# Fitting an antibody to a helical face of a Stenotrophomonas protein

A tryptophan, with its broad indole ring, sits on a helix of the target, a transcription factor zinc-finger domain-containing protein from Stenotrophomonas. The binder is an antibody Fv. All structures and outcomes here are model predictions, and experiments might show something different.

Target sequence: MHPPNAFRIHAIQPLLARNGAIVRLDQLRSTCKSCGLRSSMTQDEGIKTSPLGTTLTCPACGATGLMDEVEIWHHWLEQCRRERMLALFDPAPDEPLEPDGPE

Starting binder: VH: DVQLVESGGGLVQPGGSRKLSCSASGFTFSSYEMHWVRQAPEKGLEWVAYINFDGSYKYYADTVKGRFTISRDDPKNTLFLQMTSLRSEDTAMYYCVRSDVYPDSPWDYFWGQGTTLTVSS VL: DIVMTQATSSVPVTPGESVSISCRSSKSVLLSNDIYLLYWFLQRPGQSPQLLIYRASNRASGVPDRFSGSGSGTAFTLTISRLEAEDVGVYYCMQDLLPPFTFGAGTKLELK

Computed backbone of the complex, before any changes:
């Protein structure tokens, strides 16, 4: 695995084969750690797929990162879990969110 | 060549604390999710805790939430379980378990040999 | 929580026979497409568990082809054809789609 890449990942959308293997990364929403840009990258607009892996390039500052298939799948799996967990915790219409404390 | 070796078990009194360790070798530790799974004497398997490959997500069974903390030290290839406020029902064999989440991997789950924790007066 | 139910706790068996073990989940364990995060483990007497089947139907490395997994939705089956004496032990199903991750109670195969 590469060191922590140049991007903080917020959302990821891979294209999967039937068996779940990564065909390619279609979209990545991230924050560039070098310059702080929040972007939604797509193929040929920040994402390049090659036999060597998936290269990410910040459109503002040119910082690069590399993701392999396992990293993409892992982020995808955790995103799927998180989304399902949030759906389970969605409050009923009558349950108020806990307010900010009195301070 | 893959090996997971748990340690740190033994006898502890109720209310006590203990830190279990799992030493990993034969694979790239930082690429894998890790779990602790326990088995009380003559009982079935109970999942205890999970940590993802970079430590950004941790999950715990309700029975241990607030008392147990999973952590990893990737430079040292070591998984930990910090246990506090131990109870007699925590008596079990504790297994370190590696999971590989990628679909084409032939080794999705690999188990260590376990370390026994006994919580007794 | 996703409850994993193995309705049969023990099955007396004879080498050579075919045996099926059932597992039912209280909710779907489907991640995406046909990827079910459903696993089967065998724990032989005195040993740690070993993986037999991952993602419902895929044999783990080194597992003999007499072991097969099937099922979809919430109902899954492990089938052992031409059972051997070394196949005795406790079989567990498990899901890792939603925390808390959960095991079935186990199904013990014992020689008759």
């Amino acid at each position: 695995m590469h060191p922590p890449n140049a991007f903080r990942i917020h959302a990821i959308q891979p294209l999967l084969a039937r068996n779940g293997a990564i065909v390619r990364l279609d979209q990545l929403r991230s924050t560039c750690k070098s310059c702080g840009l929040r972007s939604s990258m797509t193929q040929d607009e920040g994402i390049k797929t090659s036999p060597l892996g998936t290269t990410l390039t910040c459109p503002a500052c040119g910082a690069t990162g590399l993701m392999d298939e396992v990293e993409i799948w892992h982020h995808w799996l955790e995103q799927c879990r998180r989304e399902r967990m949030l759906a389970l915790f969605d409050p009923a219409p009558d349950e108020p969110l806990e307010p900010d404390g009195p301070e | 060549d893959v090996q997971l070796v748990e340690s740190g078990g033994g006898l502890v009194q109720p209310g006590g604390s203990r830190k279990l360790s799992c030493s990993a070798s034969g694979f790239t530790f930082s690429s894998y999710e890790m779990h602790w799974v326990r088995q009380a004497p003559e009982k079935g398997l109970e999942w205890v805790a999970y940590i993802n490959f970079d430590g950004s997500y941790k999950y715990y069974a309700d029975t241990v939430k607030g008392r147990f903390t999973i952590s990893r030290d990737d430079p040292k290839n070591t998984l930990f379980l910090q246990m506090t406020s131990l109870r007699s029902e925590d008596t079990a064999m504790y297994y370190c378990v590696r999971s590989d989440v990628y679909p084409d991997s032939p080794w999705d789950y690999f188990w260590g040999q376990g370390t026994t924790l006994t919580v007794s007066s | 929580d996703i409850v994993m139910t193995q309705a049969t706790s023990s099955v007396p068996v004879t080498p050579g026979e075919s045996v099926s073990i059932s597992c039912r989940s209280s909710k779907s364990v489907l991640l995406s497409n046909d990827i079910y995060l459903l696993y089967w483990f065998l724990q032989r007497p005195g040993q740690s568990p070993q993986l037999l089947i991952y993602r419902a139907s895929n044999r783990a490395s080194g597992v003999p082809d007499r072991f097969s997994g099937s099922g979809s939705g919430t109902a899954f089956t492990l089938t052992i054809s031409r059972l051997e004496a070394e196949d005795v032990g406790v079989y567990y199903c498990m899901q890792d789609l939603l925390p808390p991750f959960t095991f079935g109670a186990g199904t013990k195969l014992e020689l008759k």

Numbering is sequential along each chain. Binder residues are marked heavy or light, and all others belong to the target. That tryptophan, Trp73, begins a helical stretch running through His74, Glu78, Arg81 and Arg84, beside a loop from Ala17 to Ala21. Each variant is made from the parent, the best design so far, and compared with it.

## The helix and its neighboring loop

What happens with leucine in place of heavy Tyr50, proline in place of heavy Tyr57 and histidine in place of heavy Pro103? The variant ranks far lower, with no reliable pose. In the parent, heavy Tyr50 hydrogen-bonds to Glu78 and Arg81, which leucine cannot do. Heavy Tyr57 rests on Glu78, and heavy Pro103 fits against Trp73 and the loop.

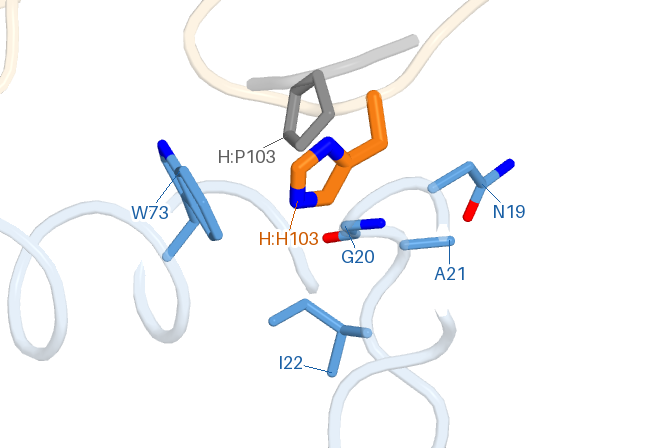
Histidine in place of heavy Pro103 near the target's Asn19, Gly20, Ala21 and Trp73, with the old side chain gray, the new one orange and target residues blue. These views use one predicted model apiece and draw its polar contacts as dashes; the text goes by what most predictions agree on, which may be fewer bonds.

How about tyrosine in place of heavy Glu33, tryptophan in place of heavy Tyr102 and glutamate in place of light Leu97? This is computed to be very unfavorable, and its placement is uncertain. The edits remove heavy Glu33's salt bridge to Arg81 and the hydroxyl of heavy Tyr102, a hydrogen-bond partner of Ile22 and Glu69. They also put a charge where leucine packed on Arg84.

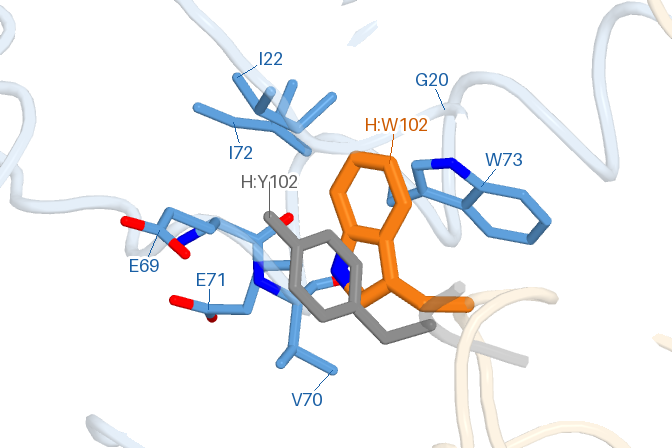
Tryptophan in place of heavy Tyr102, overlaid on the parent's pose near Ile22, Glu69, Val70 and Trp73.

Does serine in place of heavy Asp104 help, together with aspartate in place of light Asn33 and tryptophan in place of light Leu37? The variant ranks lower. The tryptophan reaches Trp73 and Leu77, but the other edited positions lose their hydrogen bonds to Asn19 and the Ala17 backbone, which may outweigh the added packing.

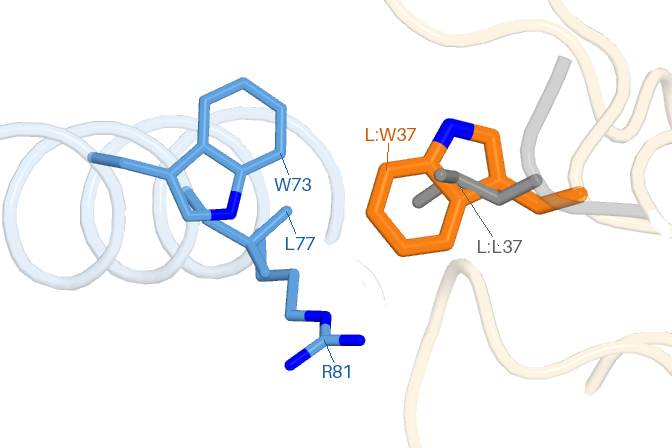
Tryptophan in place of light Leu37 beside Trp73, Leu77 and Arg81.

What of serine in place of heavy Glu33, tyrosine in place of light Leu30 and proline in place of light Phe101? These are computed to be unfavorable. The pose shifts, and Arg81 loses both the salt bridge and the phenyl ring lying against it. Light Tyr30 keeps the hydrogen bond to Arg84, which uses the binder's backbone.

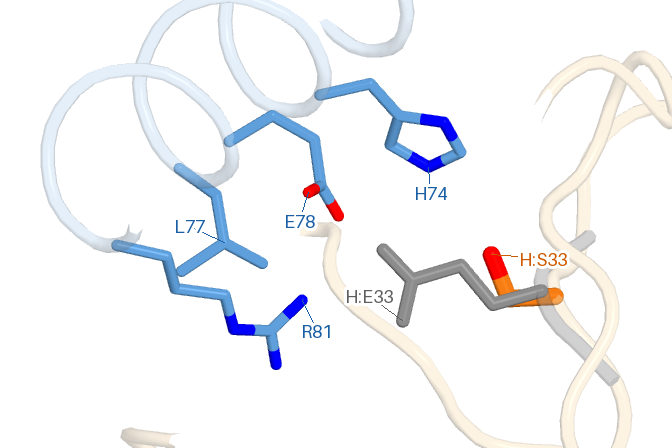
Serine in place of heavy Glu33 near His74, Glu78 and Arg81.

## From Val70 along the helix to Arg84

How does the design fare with serine in place of heavy Asn52, tyrosine in place of heavy Phe53 and asparagine in place of light Ser32? It ranks far higher and becomes the parent. Heavy Tyr53 keeps His74 and trades Met1 for Val70, while light Asn32 settles against Leu16 and Trp76. His74 loses heavy Glu33 but gains a hydrogen bond from heavy Ser56 and packing from heavy Tyr57. Heavy Glu33 also no longer sits near the like-charged Glu78. The gain may come from this broader rearrangement, so no single edit earns the credit.

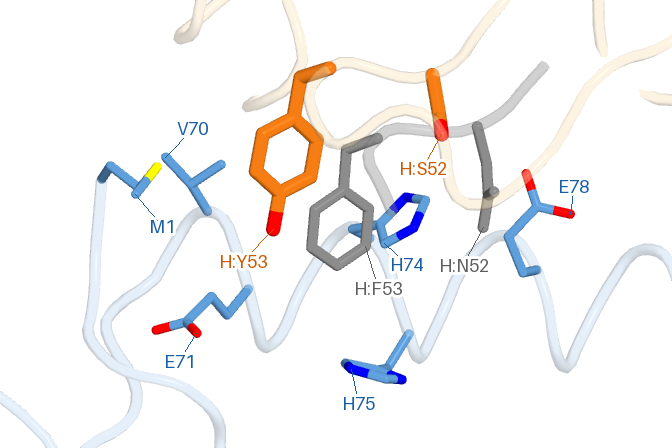
Tyrosine in place of heavy Phe53 and serine in place of heavy Asn52, near Met1, Val70, His74 and Glu78.

What follows from glycine in place of heavy Tyr57, proline in place of light Leu31 and glutamate in place of light Leu97? The variant ranks far lower and cannot be placed reliably. Glycine has no side chain to cover His74 and Glu78. Proline may distort the loop where light Leu31 packs on Trp73, Leu77 and Cys80 and bonds through its backbone to Arg84.

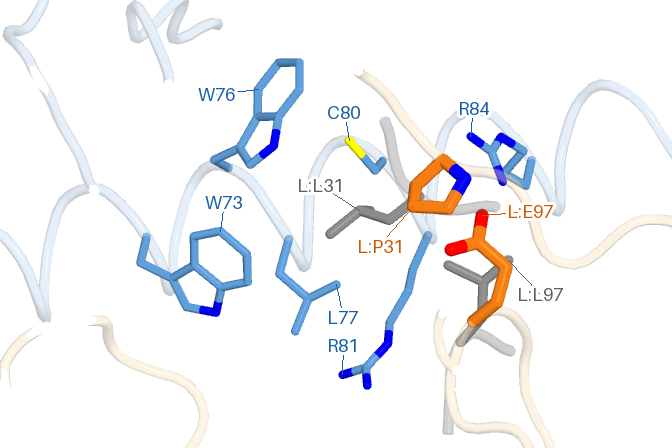
Proline in place of light Leu31 and glutamate in place of light Leu97, overlaid on the parent's pose near Leu77, Cys80, Arg81 and Arg84.

And asparagine in place of heavy Glu33, threonine in place of heavy Tyr102 and leucine in place of heavy Asp104? The combination is computed to be favorable and is carried forward. Heavy Glu33 and heavy Asp104 had no lasting contacts in this parent. The new leucine packs on Ala21 and Trp73, while asparagine stays clear. Threonine gives up tyrosine's wide reach but keeps Trp73. Exchanging an idle charge for nonpolar packing plausibly helps.

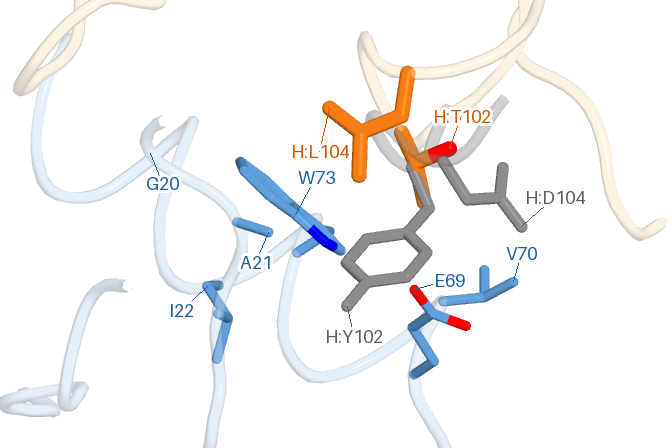
Threonine in place of heavy Tyr102 and leucine in place of heavy Asp104, near Ala21, Ile22, Val70 and Trp73.

## Around His74, Glu78 and Arg81

Do leucine in place of heavy Ser31, alanine in place of heavy Ser52 and threonine in place of heavy Tyr57 matter? The variant ranks about level, and the parent stays. The first two positions only graze Val70 and His74, before and after. Threonine loses most of the packing on His74 and Glu78, so that ring appears dispensable here.

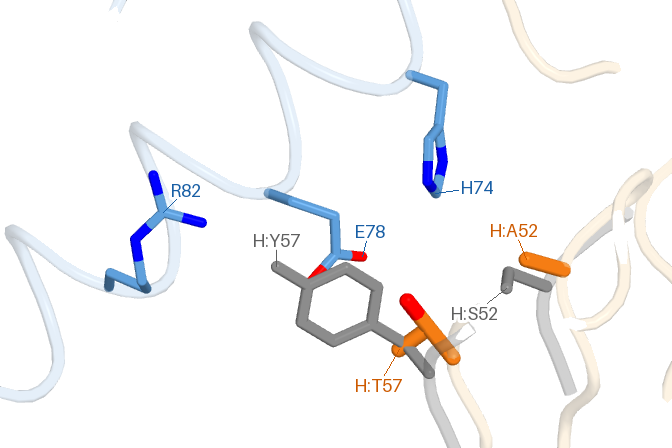
Threonine in place of heavy Tyr57 and alanine in place of heavy Ser52, near His74 and Glu78.

What about leucine in place of heavy Tyr59, leucine in place of heavy Pro103 and proline in place of light Asp96? The result ranks far lower, without a dependable pose. Leucine cannot make heavy Tyr59's hydrogen bond to Glu78. Moving prolines may also reshape the loops that pack on Trp73 and offer backbone to Arg81.

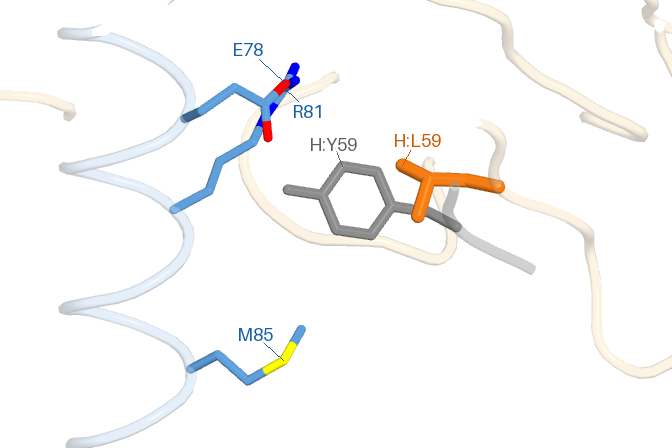
Leucine in place of heavy Tyr59 near Glu78, Arg81 and Met85.

How do asparagine in place of heavy Tyr53, serine in place of heavy Tyr57 and glutamate in place of light Leu31 perform? They are computed to be strongly unfavorable. New hydrogen bonds form to the Glu71 backbone, Glu78 and Arg82, and the glutamate pairs with Arg84. But the pose moves, and packing is lost from light position 31 on Leu77 and Cys80, and from heavy Val101 and heavy Leu104 on Trp73. Polar contacts seem a poor trade for that cover.

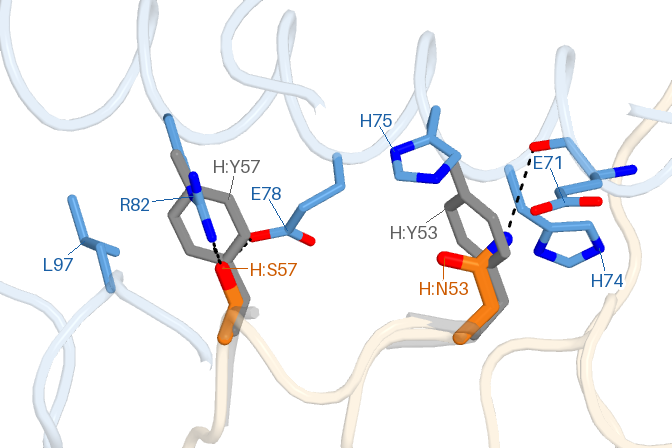
Serine in place of heavy Tyr57 and asparagine in place of heavy Tyr53, with the parent overlaid on the new pose near Glu71, His74, Glu78 and Arg82.

Where do asparagine in place of heavy Tyr57, serine in place of light Pro99 and aspartate in place of light Phe101 lead? The variant ranks far lower, and its pose is unresolved. Light Pro99 had packed on Met85 and light Phe101 on Arg81. Aspartate complements arginine's charge but lacks a broad face to lie against it.

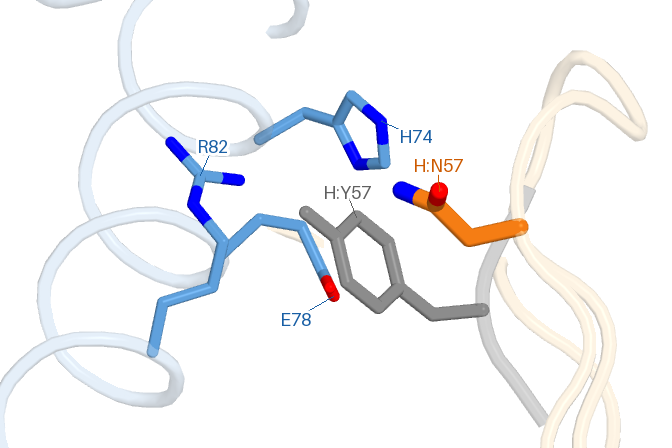
Asparagine in place of heavy Tyr57 near His74, Glu78 and Arg82.

## The rim of the site

What comes of tyrosine in place of heavy Asp54, tryptophan in place of light Leu30 and serine in place of light Leu98? This variant ranks lower. Tyrosine reaches Met1 and His2, and tryptophan retains the backbone bond to Arg84. Serine gives up packing on Arg81 and Arg84, while hydrogen bonds from heavy Ser56 to His74 and light Leu97 to Arg81 disappear.

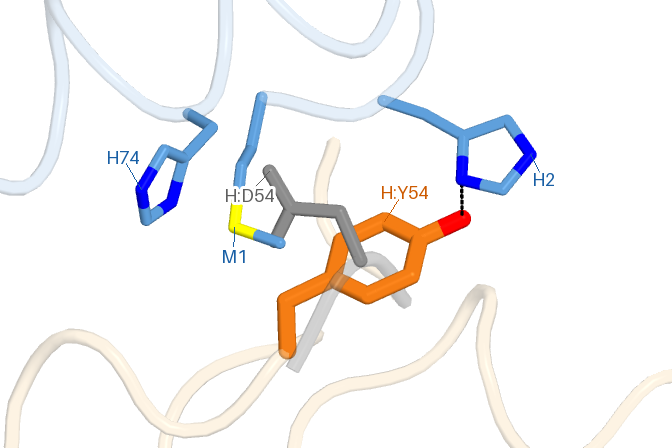
Tyrosine in place of heavy Asp54 beside Met1, His2 and His74.

Is anything changed by methionine in place of heavy Ser31, histidine in place of heavy Tyr50 and proline in place of light Leu98? The ranking is essentially unchanged, and the parent is kept. Both heavy positions only skim the target, before and after. Proline loosens contact with Arg81 and Arg84, suggesting that this leucine's packing is not essential.

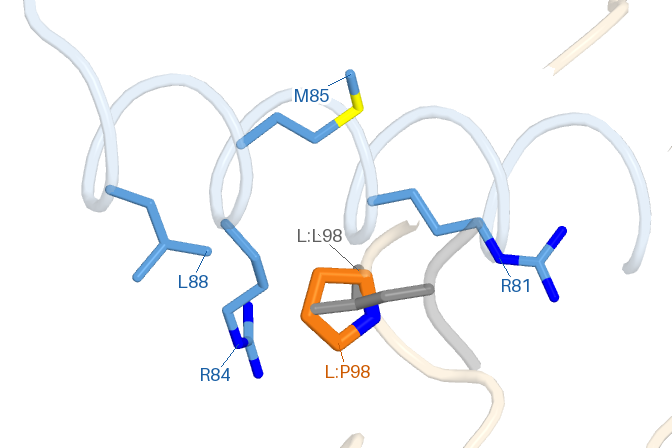
Proline in place of light Leu98 near Arg81, Arg84 and Met85.

## Trp73 and the contacts on either side

How are glutamine in place of heavy Thr102, serine in place of light Ile35 and tryptophan in place of light Phe101 received? They are computed to be very unfavorable, with no trustworthy pose. The original residues packed on Trp73, Gly20 and Arg81, respectively. Serine may be too small and the others too large, though the contacts cannot settle this.

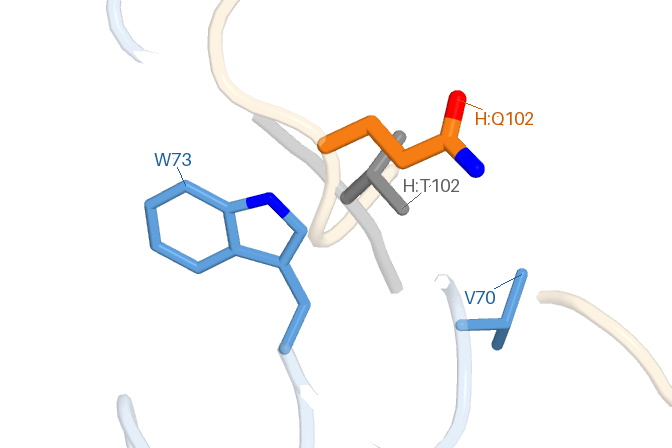
Glutamine in place of heavy Thr102 near Val70 and Trp73.

What happens with methionine in place of heavy Leu104, lysine in place of light Arg55 and tyrosine in place of light Phe101? The variant ranks lower. Methionine still packs on Ala21 and Trp73, and light position 55 remains out of contact. Tyrosine only brushes Arg81, so its hydroxyl may hinder the ring's fit.

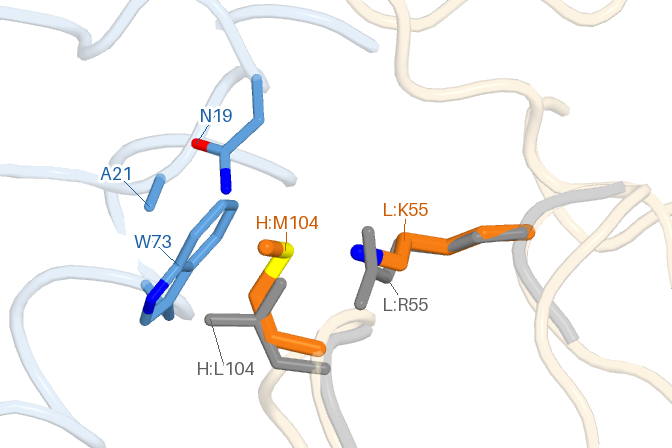
Methionine in place of heavy Leu104 and lysine in place of light Arg55, with Asn19, Ala21 and Trp73.

What about glutamine in place of heavy Tyr57, aspartate in place of heavy Tyr59 and methionine in place of light Arg55? This ranks far lower, and the binder shifts. Glutamine only grazes Glu78, as methionine does Asn19 and Gly20. Aspartate loses the hydrogen bond and packing on Glu78 and may be repelled by its charge.

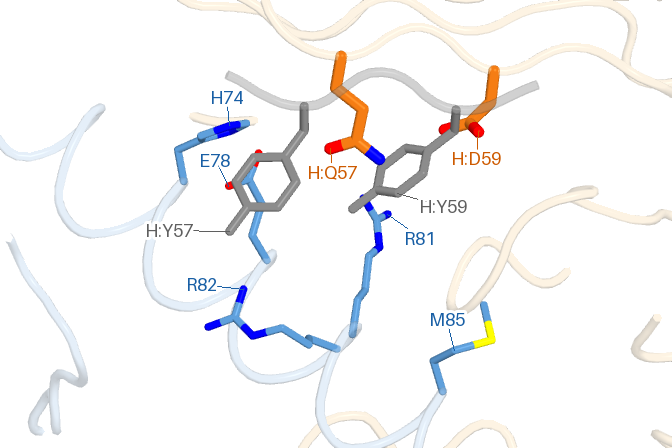
Glutamine in place of heavy Tyr57 and aspartate in place of heavy Tyr59, near His74, Glu78 and Arg81.

How do proline in place of heavy Leu104, lysine in place of light Asn33 and glycine in place of light Asp96 fare? Together they are computed to be highly unfavorable. In a shifted pose, proline meets Asn19 and Ala21 but leaves Trp73, and lysine loses the hold on Ala17 and Gly20. Glycine keeps the backbone bond to Arg81.

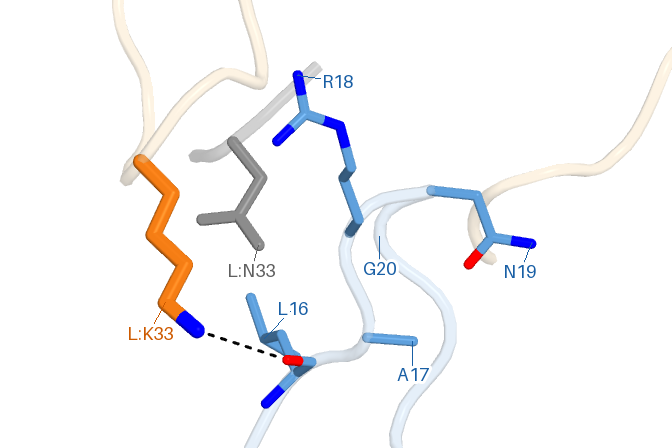
Lysine in place of light Asn33 near Ala17, Arg18, Asn19 and Gly20.

## What the target wants

The best design carries heavy Asn33, Ser52, Tyr53, Thr102 and Leu104, plus light Asn32. It ranks far higher than the start, and its predicted interface is confident.

Final sequence: VH: DVQLVESGGGLVQPGGSRKLSCSASGFTFSSYNMHWVRQAPEKGLEWVAYISYDGSYKYYADTVKGRFTISRDDPKNTLFLQMTSLRSEDTAMYYCVRSDVTPLSPWDYFWGQGTTLTVSS VL: DIVMTQATSSVPVTPGESVSISCRSSKSVLLNNDIYLLYWFLQRPGQSPQLLIYRASNRASGVPDRFSGSGSGTAFTLTISRLEAEDVGVYYCMQDLLPPFTFGAGTKLELK

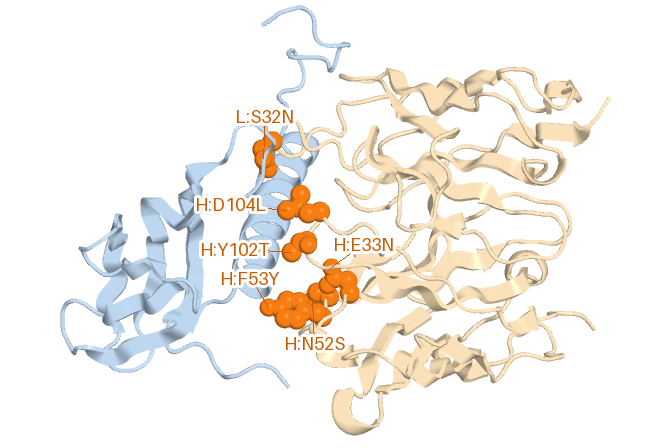
The final complex, with the target pale blue, the binder pale orange and side chains that differ from the start as orange spheres.

Because the edits came in groups, preferences at single positions are inferences. The predictions favor compact, largely nonpolar cover on Trp73 from heavy Val101, Thr102, Pro103 and Leu104, with light Leu31 on Leu77 and Cys80. His74 suits a ring at heavy position 53 and a hydrogen bond from heavy Ser56, while Glu78 suits heavy Tyr59.

Arg81 and Arg84 are held by backbone hydrogen bonds from light Leu30, Leu31, Asp96 and Leu97, with light Phe101 against Arg81. The target's loop suits light Asn33 for hydrogen bonding and light Ile35 for packing.

Heavy positions 31, 50, 52 and 57 and light position 98 tolerate some substitutions. The predictions argue against trading nonpolar packing for acidic side chains aimed at the arginines, replacing light Phe101 or heavy Tyr59, or chasing rim contacts at the expense of the central helix.